Substitutions in a nanobody directed at S-adenosylmethionine decarboxylase

The target is S-adenosylmethionine decarboxylase from Flavobacteriaceae.

Target sequence: MKKNNEKYIALKAEMFHFDTWLSTTNTDQLKHELETLLIDSGFNIVNFIEHNFPIKGYTAVWLLAESHLAIHTFPDQEKTYLQISSCNENKLAVLKQKIKIT

Starting nanobody, numbered sequentially along the chain: QVQLQESGGGLVQPGGSLRLSCAASGSIYYIFNMGWYRQAPGKQREQVATIYGNGYTEYADSVKGRFTISRDNAKNTVYLQMNSLKPEDTAVYYCNALVRLKSGSTEKSWGQGTQVTVSS

Predicted complex (target, then binder):
Amino acid sequence: MKKNNEKYIALKAEMFHFDTWLSTTNTDQLKHELETLLIDSGFNIVNFIEHNFPIKGYTAVWLLAESHLAIHTFPDQEKTYLQISSCNENKLAVLKQKIKIT
Amino acid sequence: QVQLQESGGGLVQPGGSLRLSCAASGSIYYIFNMGWYRQAPGKQREQVATIYGNGYTEYADSVKGRFTISRDNAKNTVYLQMNSLKPEDTAVYYCNALVRLKSGSTEKSWGQGTQVTVSS
Repeated sequence: MKKNNEKYIALKAEMFHFDTWLSTTNTDQLKHELETLLIDSGFNIVNFIEHNFPIKGYTAVWLLAESHLAIHTFPDQEKTYLQISSCNENKLAVLKQKIKIT
Repeated sequence: QVQLQESGGGLVQPGGSLRLSCAASGSIYYIFNMGWYRQAPGKQREQVATIYGNGYTEYADSVKGRFTISRDNAKNTVYLQMNSLKPEDTAVYYCNALVRLKSGSTEKSWGQGTQVTVSS
């Protein structure tokens, strides 16, 4: 470990975050548009996990090479929570600029 | 359903080359990634190379500089060019893909495997 090097410390465990609420709960729209958004923002999708909770909502996680994106739908409230973290600040900034799904 | 068909394996001398192909077929909407894993007898399956939808590639350290992964999007086919082959590259090579189907489902699929043997 190179604790005396400021360049190396800047790489150490700094995570950048973005979260927002979306108005759609349509799972096919969410999957399509968020996957397109991730790809267009330069993220590499490693794996994908999803689960439907009957009546209560839908949860999905995209595993990315540098972190993850997760969604949780709340259909009774007509909203979806989106959260993404990444150690790559630039890719996250591009994603924030490109996001159109609301 | 997605089916993956590998080809191009075989027997080659050390220092030789092989090119693997893997064609994906089925009701494919989008391929998030495709690549190869390998498994030698008595060992765990390990990643060899992966290509992502945006063209980004990853390699195991043991094959960097010797193997090149590429993709033909029109054919949903991925290729692994293997140069400077070594006996330790001997394994069954499996194609893998993470795919969004036209139905909306996501599927992680494996090929049947193709044997690569590097021996004098």

All structures and effects on binding described here come from computation, not from experiment.

In trial 1, Tyr29Ser+Gly104Ala leaves computed binding essentially unchanged from the starting design, which serves as the reference. Binder Tyr29 in CDR1 only grazes target His32, so serine has little to lose. In CDR3, alanine keeps the backbone hydrogen bond that Gly104 makes to target Lys31. Neither substitution is retained.

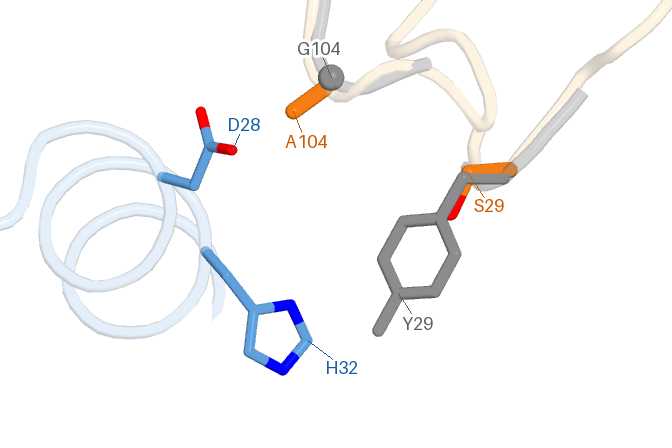
Tyr29Ser+Gly104Ala near target Asp28 and His32, with old side chains in gray, new ones in orange and target residues in blue. Throughout, dashed lines are the polar contacts of just the one model drawn; the text counts only contacts that most of the models share.

Trial 2 introduces Leu98Glu, and the modelled interface deteriorates. Leu98 in CDR3 rests against Asn47 on a target strand, whereas the glutamate variant cannot be placed reliably. Removing a hydrophobic contact and partly burying a charge probably both carry a cost. Leucine stays.

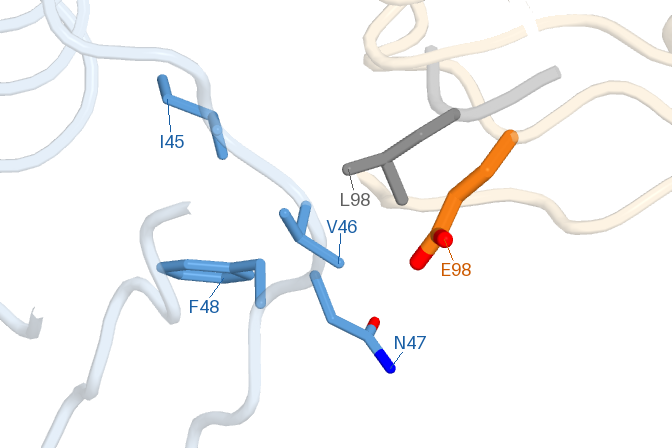
Leu98Glu with target Ile45, Val46, Asn47 and Phe48.

Gly104Pro, in trial 3, has no appreciable effect on predicted affinity. The backbone hydrogen bond to target Lys31 gives way to contact between the proline ring and target Asp28, while binder Tyr56 leaves target Asn44. Gains and losses may cancel, and the reference stands.

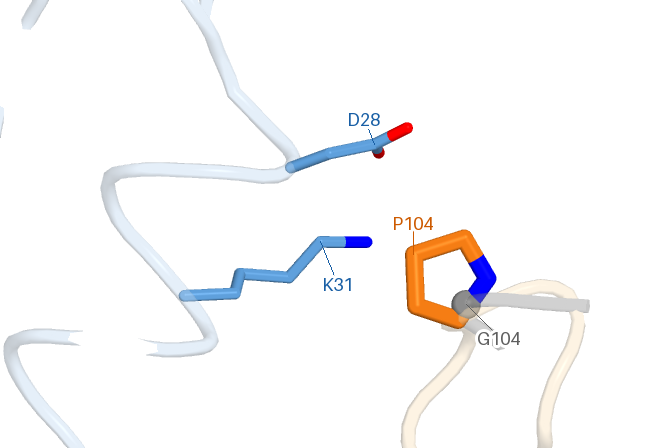
Gly104Pro beside target Asp28 and Lys31.

With Leu98Phe+Lys108Arg in trial 4, computed binding goes up sharply. Where leucine met only target Asn47, the broader phenylalanine ring covers Val46, Asn47 and Phe48. Lys108, also in CDR3, merely brushed Asn47, but arginine hydrogen-bonds to the target backbone at Val46. Binder Asn33 gains a bond to the same backbone, although Gly104 loses its bond to target Lys31. Fuller engagement of the strand plausibly explains the gain, which cannot be divided between the substitutions. This design becomes the reference.

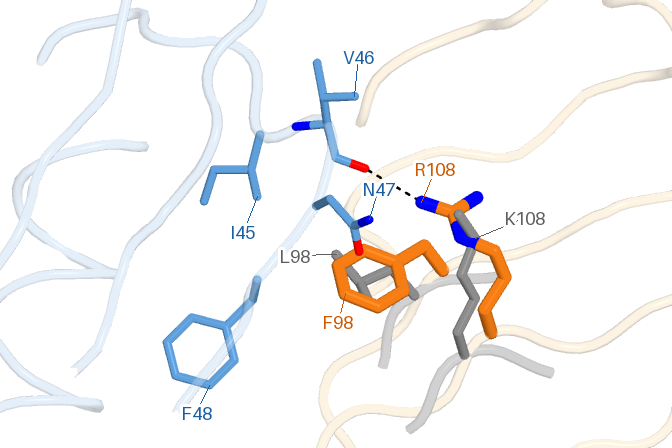
Leu98Phe+Lys108Arg along target Ile45, Val46, Asn47 and Phe48.

Trial 5 combines Tyr30Phe+Arg108Lys and is predicted to bind much worse. In CDR1, phenylalanine preserves the contact of Tyr30 with target Ile39. Lys108, however, bonds to target Asn47 instead of the Val46 backbone. Binder Asn33 also releases Val46, and Tyr52 loses target Ile45 and Val46. New contacts elsewhere apparently fail to offset this looser hold on the strand, and the pair is discarded.

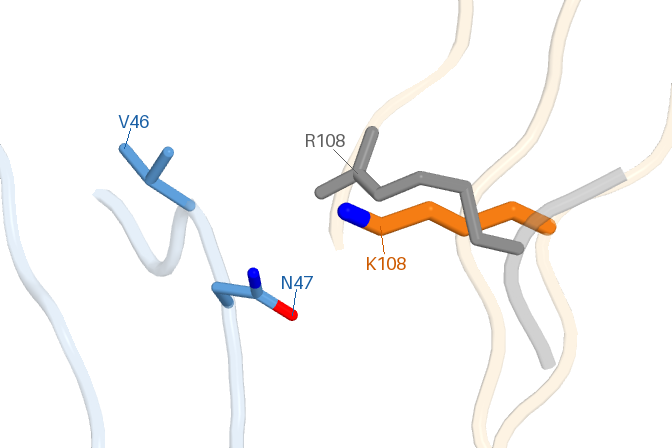
Arg108Lys beside target Val46 and Asn47.

In trial 6, Phe32His is predicted to bind about as well as the reference. Like phenylalanine, the binder's new histidine in CDR1 lies against target Glu35 and Ile45, and it adds a hydrogen bond to Glu35. Binder Arg100 also reaches target Phe48. The new bond may only repay the cost of stripping water from a more polar ring, and phenylalanine stays.

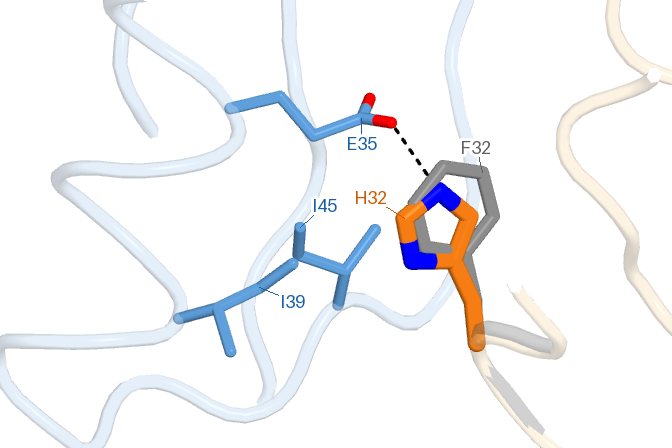
Phe32His among target Glu35, Ile39 and Ile45.

Tyr52His+Arg108Lys, in trial 7, is expected to reduce affinity greatly. Tyr52 in CDR2 spans target Asn44, Ile45 and Val46, but the smaller histidine reaches only Asn44. Lys108 and binder Asn33 lack the bonds to the Val46 backbone, and binder Phe98 slips off target Phe48. Either substitution could be responsible for weakening the hold on this stretch, and neither is kept.

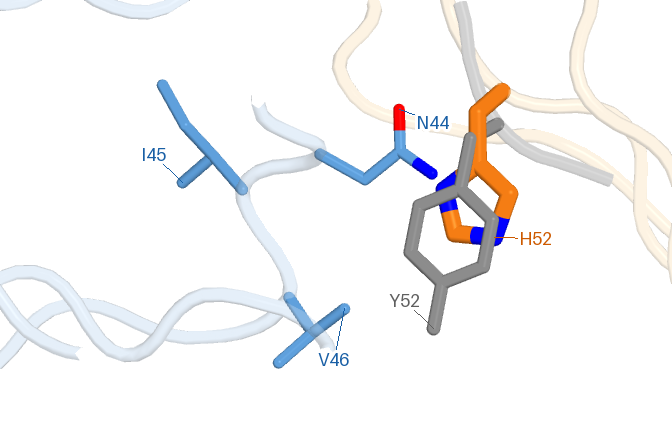
Tyr52His with target Asn44, Ile45 and Val46.

Trial 8 makes Tyr29Trp+Phe32Met, and computed binding goes down. Tryptophan firms up the marginal contact with target His32, while methionine keeps target Ile45 but gives up Glu35. Binder Tyr30 and Asn54 gain hydrogen bonds, so the contacts do not readily explain the decline. The reference is unchanged.

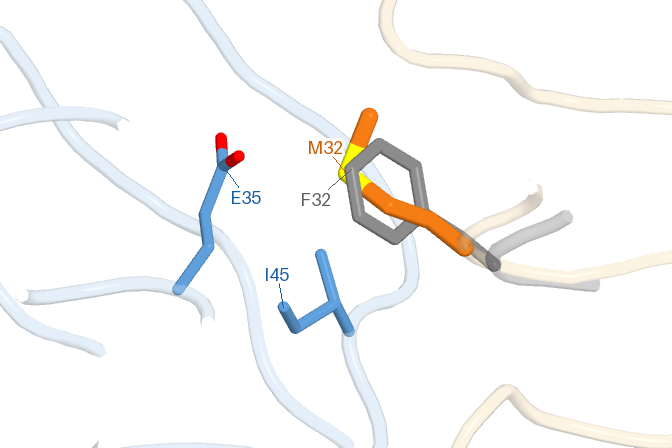
Phe32Met near target Glu35 and Ile45.

The modelled interface improves in trial 9 with Tyr30Arg+Gly104Thr. Tyr30 touched only Ile39 on the target helix. Arginine keeps that contact, forms a salt bridge with Glu35, and hydrogen-bonds to Thr36 and the His32 backbone. Threonine, replacing a glycine that scarcely reached the target, bonds to Asp28 and, through its backbone, to Lys31. Both suit a polar helical face with acidic groups, and either may drive the gain. Although binder Asn33 loses its bond to target Val46, this design becomes the reference.

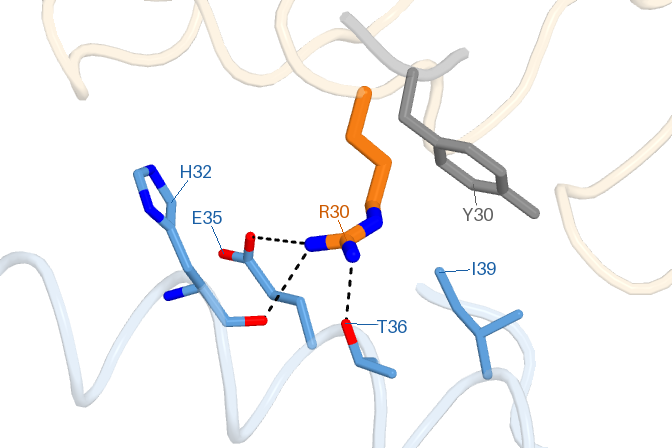
Tyr30Arg against target His32, Glu35, Thr36 and Ile39.

Trial 10, Asn33Pro+Arg108Lys, is expected to reduce affinity. Asn33 in CDR1 hydrogen-bonds to the backbone of target Ile45, which proline, lacking a donor, hardly touches. Lys108 again bonds to target Asn47 in place of Val46, and binder Tyr52 loses Ile45. The lost bonds to the target backbone are a likely cause, and the pair is dropped.

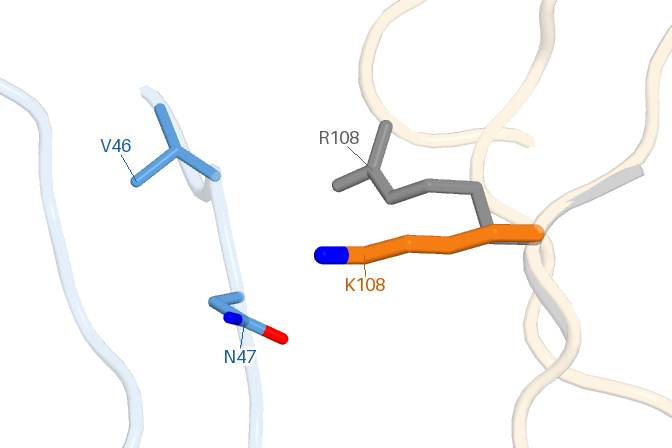
Arg108Lys next to target Val46 and Asn47.

For Arg30Lys+Arg100Gln in trial 11, computed binding falls steeply. Both binder arginines form salt bridges with target Glu35, and Arg100 in CDR3 also lies against target Phe48 and Lys31, despite sharing the charge of the latter. The variant has no dependable placement. Lysine keeps the charge but offers fewer hydrogen-bonding directions, and glutamine is neutral, so weaker pairing with Glu35 is a reasonable inference. Both arginines stay.

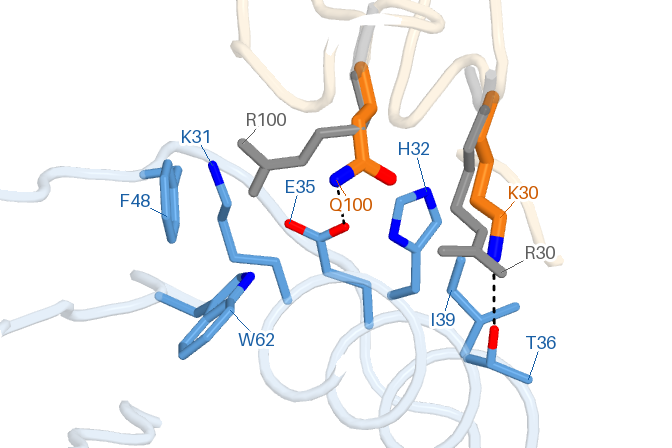
Arg30Lys+Arg100Gln with target Lys31, His32, Glu35, Thr36, Ile39, Phe48 and Trp62.

Arg108Pro, in trial 12, is predicted to bind worse. The hydrogen bond to the backbone of target Val46 disappears, and proline makes no lasting contact. As a lone substitution, it supports a real contribution from Arg108, which is kept, though proline may also distort the loop.

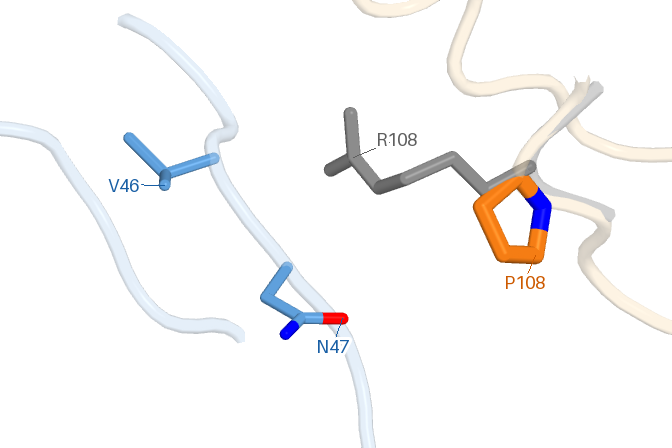
Arg108Pro near target Val46 and Asn47.

In trial 13, Arg30Gln+Tyr56Ser leaves computed binding about level. Glutamine touches only target Ile39, forfeiting the salt bridge and hydrogen bonds of arginine. In CDR2, serine replaces the packing of Tyr56 on target Asn44 with a hydrogen bond, and binder Asn54 settles against target Ile39 and Gly42. Either these gains compensate or Arg30 matters less than its contacts suggest. The reference stands.

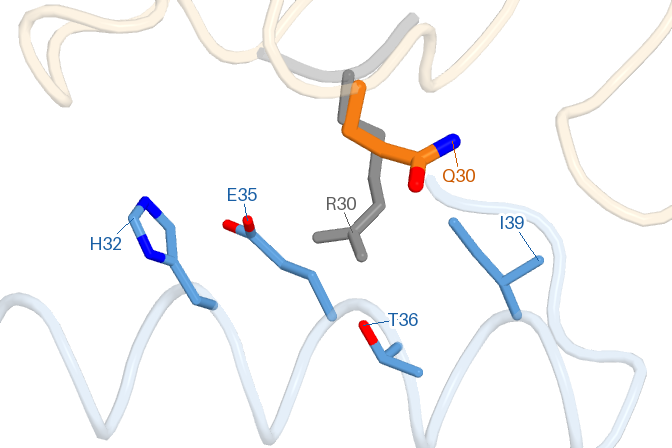
Arg30Gln with target His32, Glu35, Thr36 and Ile39.

Trial 14 introduces Phe98Tyr+Arg100Gly, and the modelled interface deteriorates severely. No trustworthy pose emerges, so the new contacts are unknown. Glycine removes the side chain that pairs with target Glu35, while tyrosine adds a hydroxyl to the ring covering target Val46 to Phe48. Either could be costly, and neither is adopted.

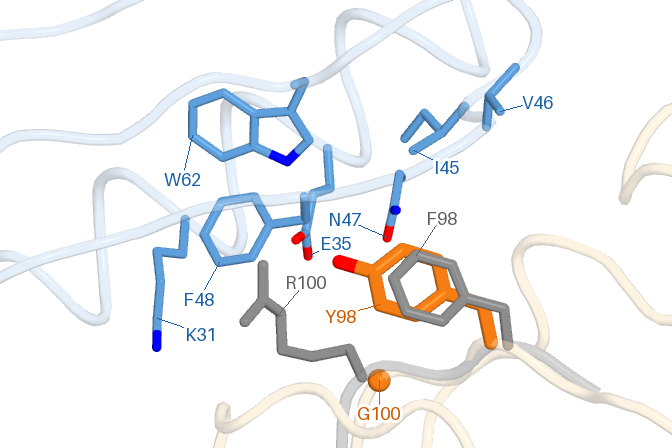
Phe98Tyr+Arg100Gly with target Lys31, Glu35, Ile45 to Phe48 and Trp62.

Phe32Leu, in trial 15, is expected to enhance affinity. Leucine touches the same target residues, Glu35 and Ile45, and the differences appear nearby. Binder Asn33 regains the target Val46 backbone, Asn54 meets target Ile39 as Arg30 leaves it, and Thr104 adds a bond to target Lys31. A compact, branched side chain may let the neighbouring residues seat better. This design becomes the reference.

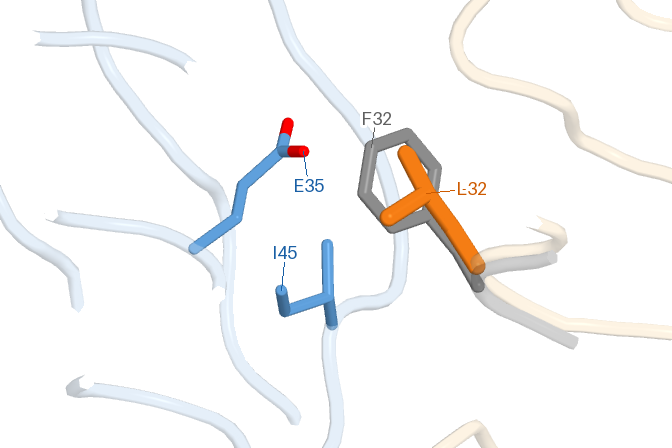
Phe32Leu beside target Glu35 and Ile45.

With Arg30Ile+Arg100Pro in trial 16, the nanobody is predicted to bind far worse, and its position is uncertain. Neither new side chain can form the salt bridges that the arginines make with target Glu35, and proline may also strain CDR3. This is consistent with a need for positive charge here, without isolating either position. The pair is rejected.

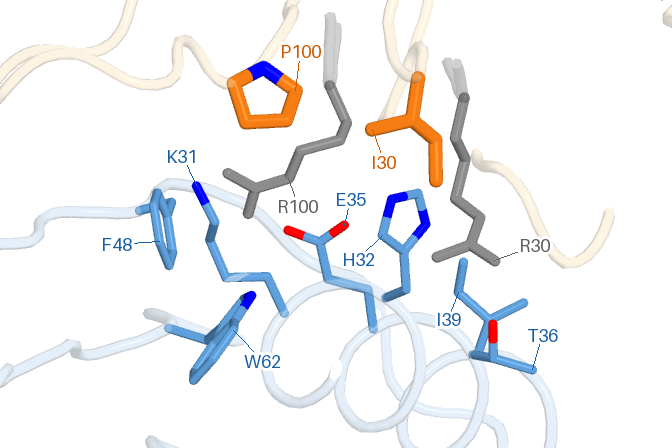
Arg30Ile+Arg100Pro with target Lys31, His32, Glu35, Thr36, Ile39, Phe48 and Trp62.

In trial 17, Arg30Asn+Phe98Trp sends computed binding sharply down. Asparagine bonds to target Thr36 and touches Ile39, but loses Glu35 and His32. Tryptophan covers the same strand residues as phenylalanine, yet binder Leu32 leaves target Ile45 and Asn33 loses its bonds to the Ile45 and Val46 backbone. The bulkier ring may push CDR1 away, although the substitutions cannot be separated. Neither is kept.

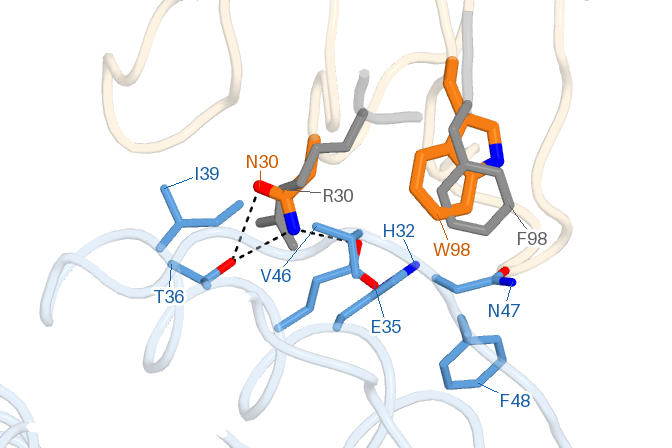
Arg30Asn+Phe98Trp with target His32, Glu35, Thr36, Ile39 and Val46 to Phe48.

The best design is therefore that of trial 15, carrying Tyr30Arg+Phe32Leu+Leu98Phe+Gly104Thr+Lys108Arg. Its interface is modelled with confidence, and it is predicted to bind far better than the starting nanobody.

Final sequence: QVQLQESGGGLVQPGGSLRLSCAASGSIYRILNMGWYRQAPGKQREQVATIYGNGYTEYADSVKGRFTISRDNAKNTVYLQMNSLKPEDTAVYYCNAFVRLKSTSTERSWGQGTQVTVSS

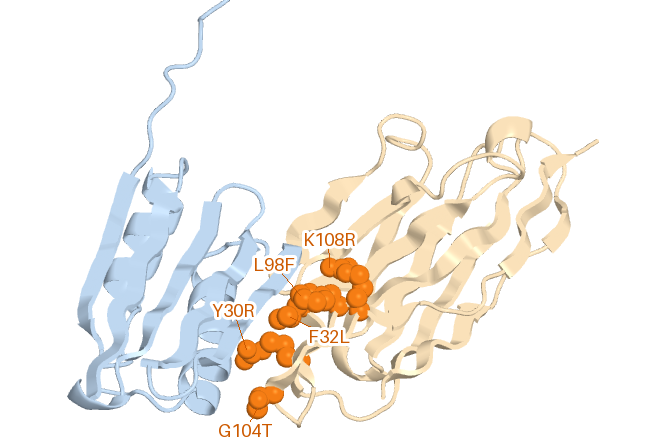
The final complex, with the target in pale blue, the binder in pale orange and side chains that differ from the start as orange spheres.

The predictions favor a binder that holds both the target's Asn44 to Phe48 stretch and its neighbouring helix. Along that stretch, they favor phenylalanine at binder position 98 and tyrosine at 52 for packing, with Asn33 and Arg108 hydrogen-bonding to the backbone of target Ile45 and Val46. Leucine at binder position 32 fits between target Glu35 and Ile45. On the helix, they favor arginines at binder positions 30 and 100 facing target Glu35, although glutamine at 30 is tolerated alongside Ser56, and a small polar threonine at 104 near target Asp28 and Lys31.

The clearest substitutions to avoid are glutamate at binder position 98 and proline at 108, each unfavorable alone in the models. Replacing Arg100, returning to lysine at 108, enlarging Phe98, shrinking Tyr52 and placing proline at 33 are also disfavored, though each is seen only in combination with another substitution.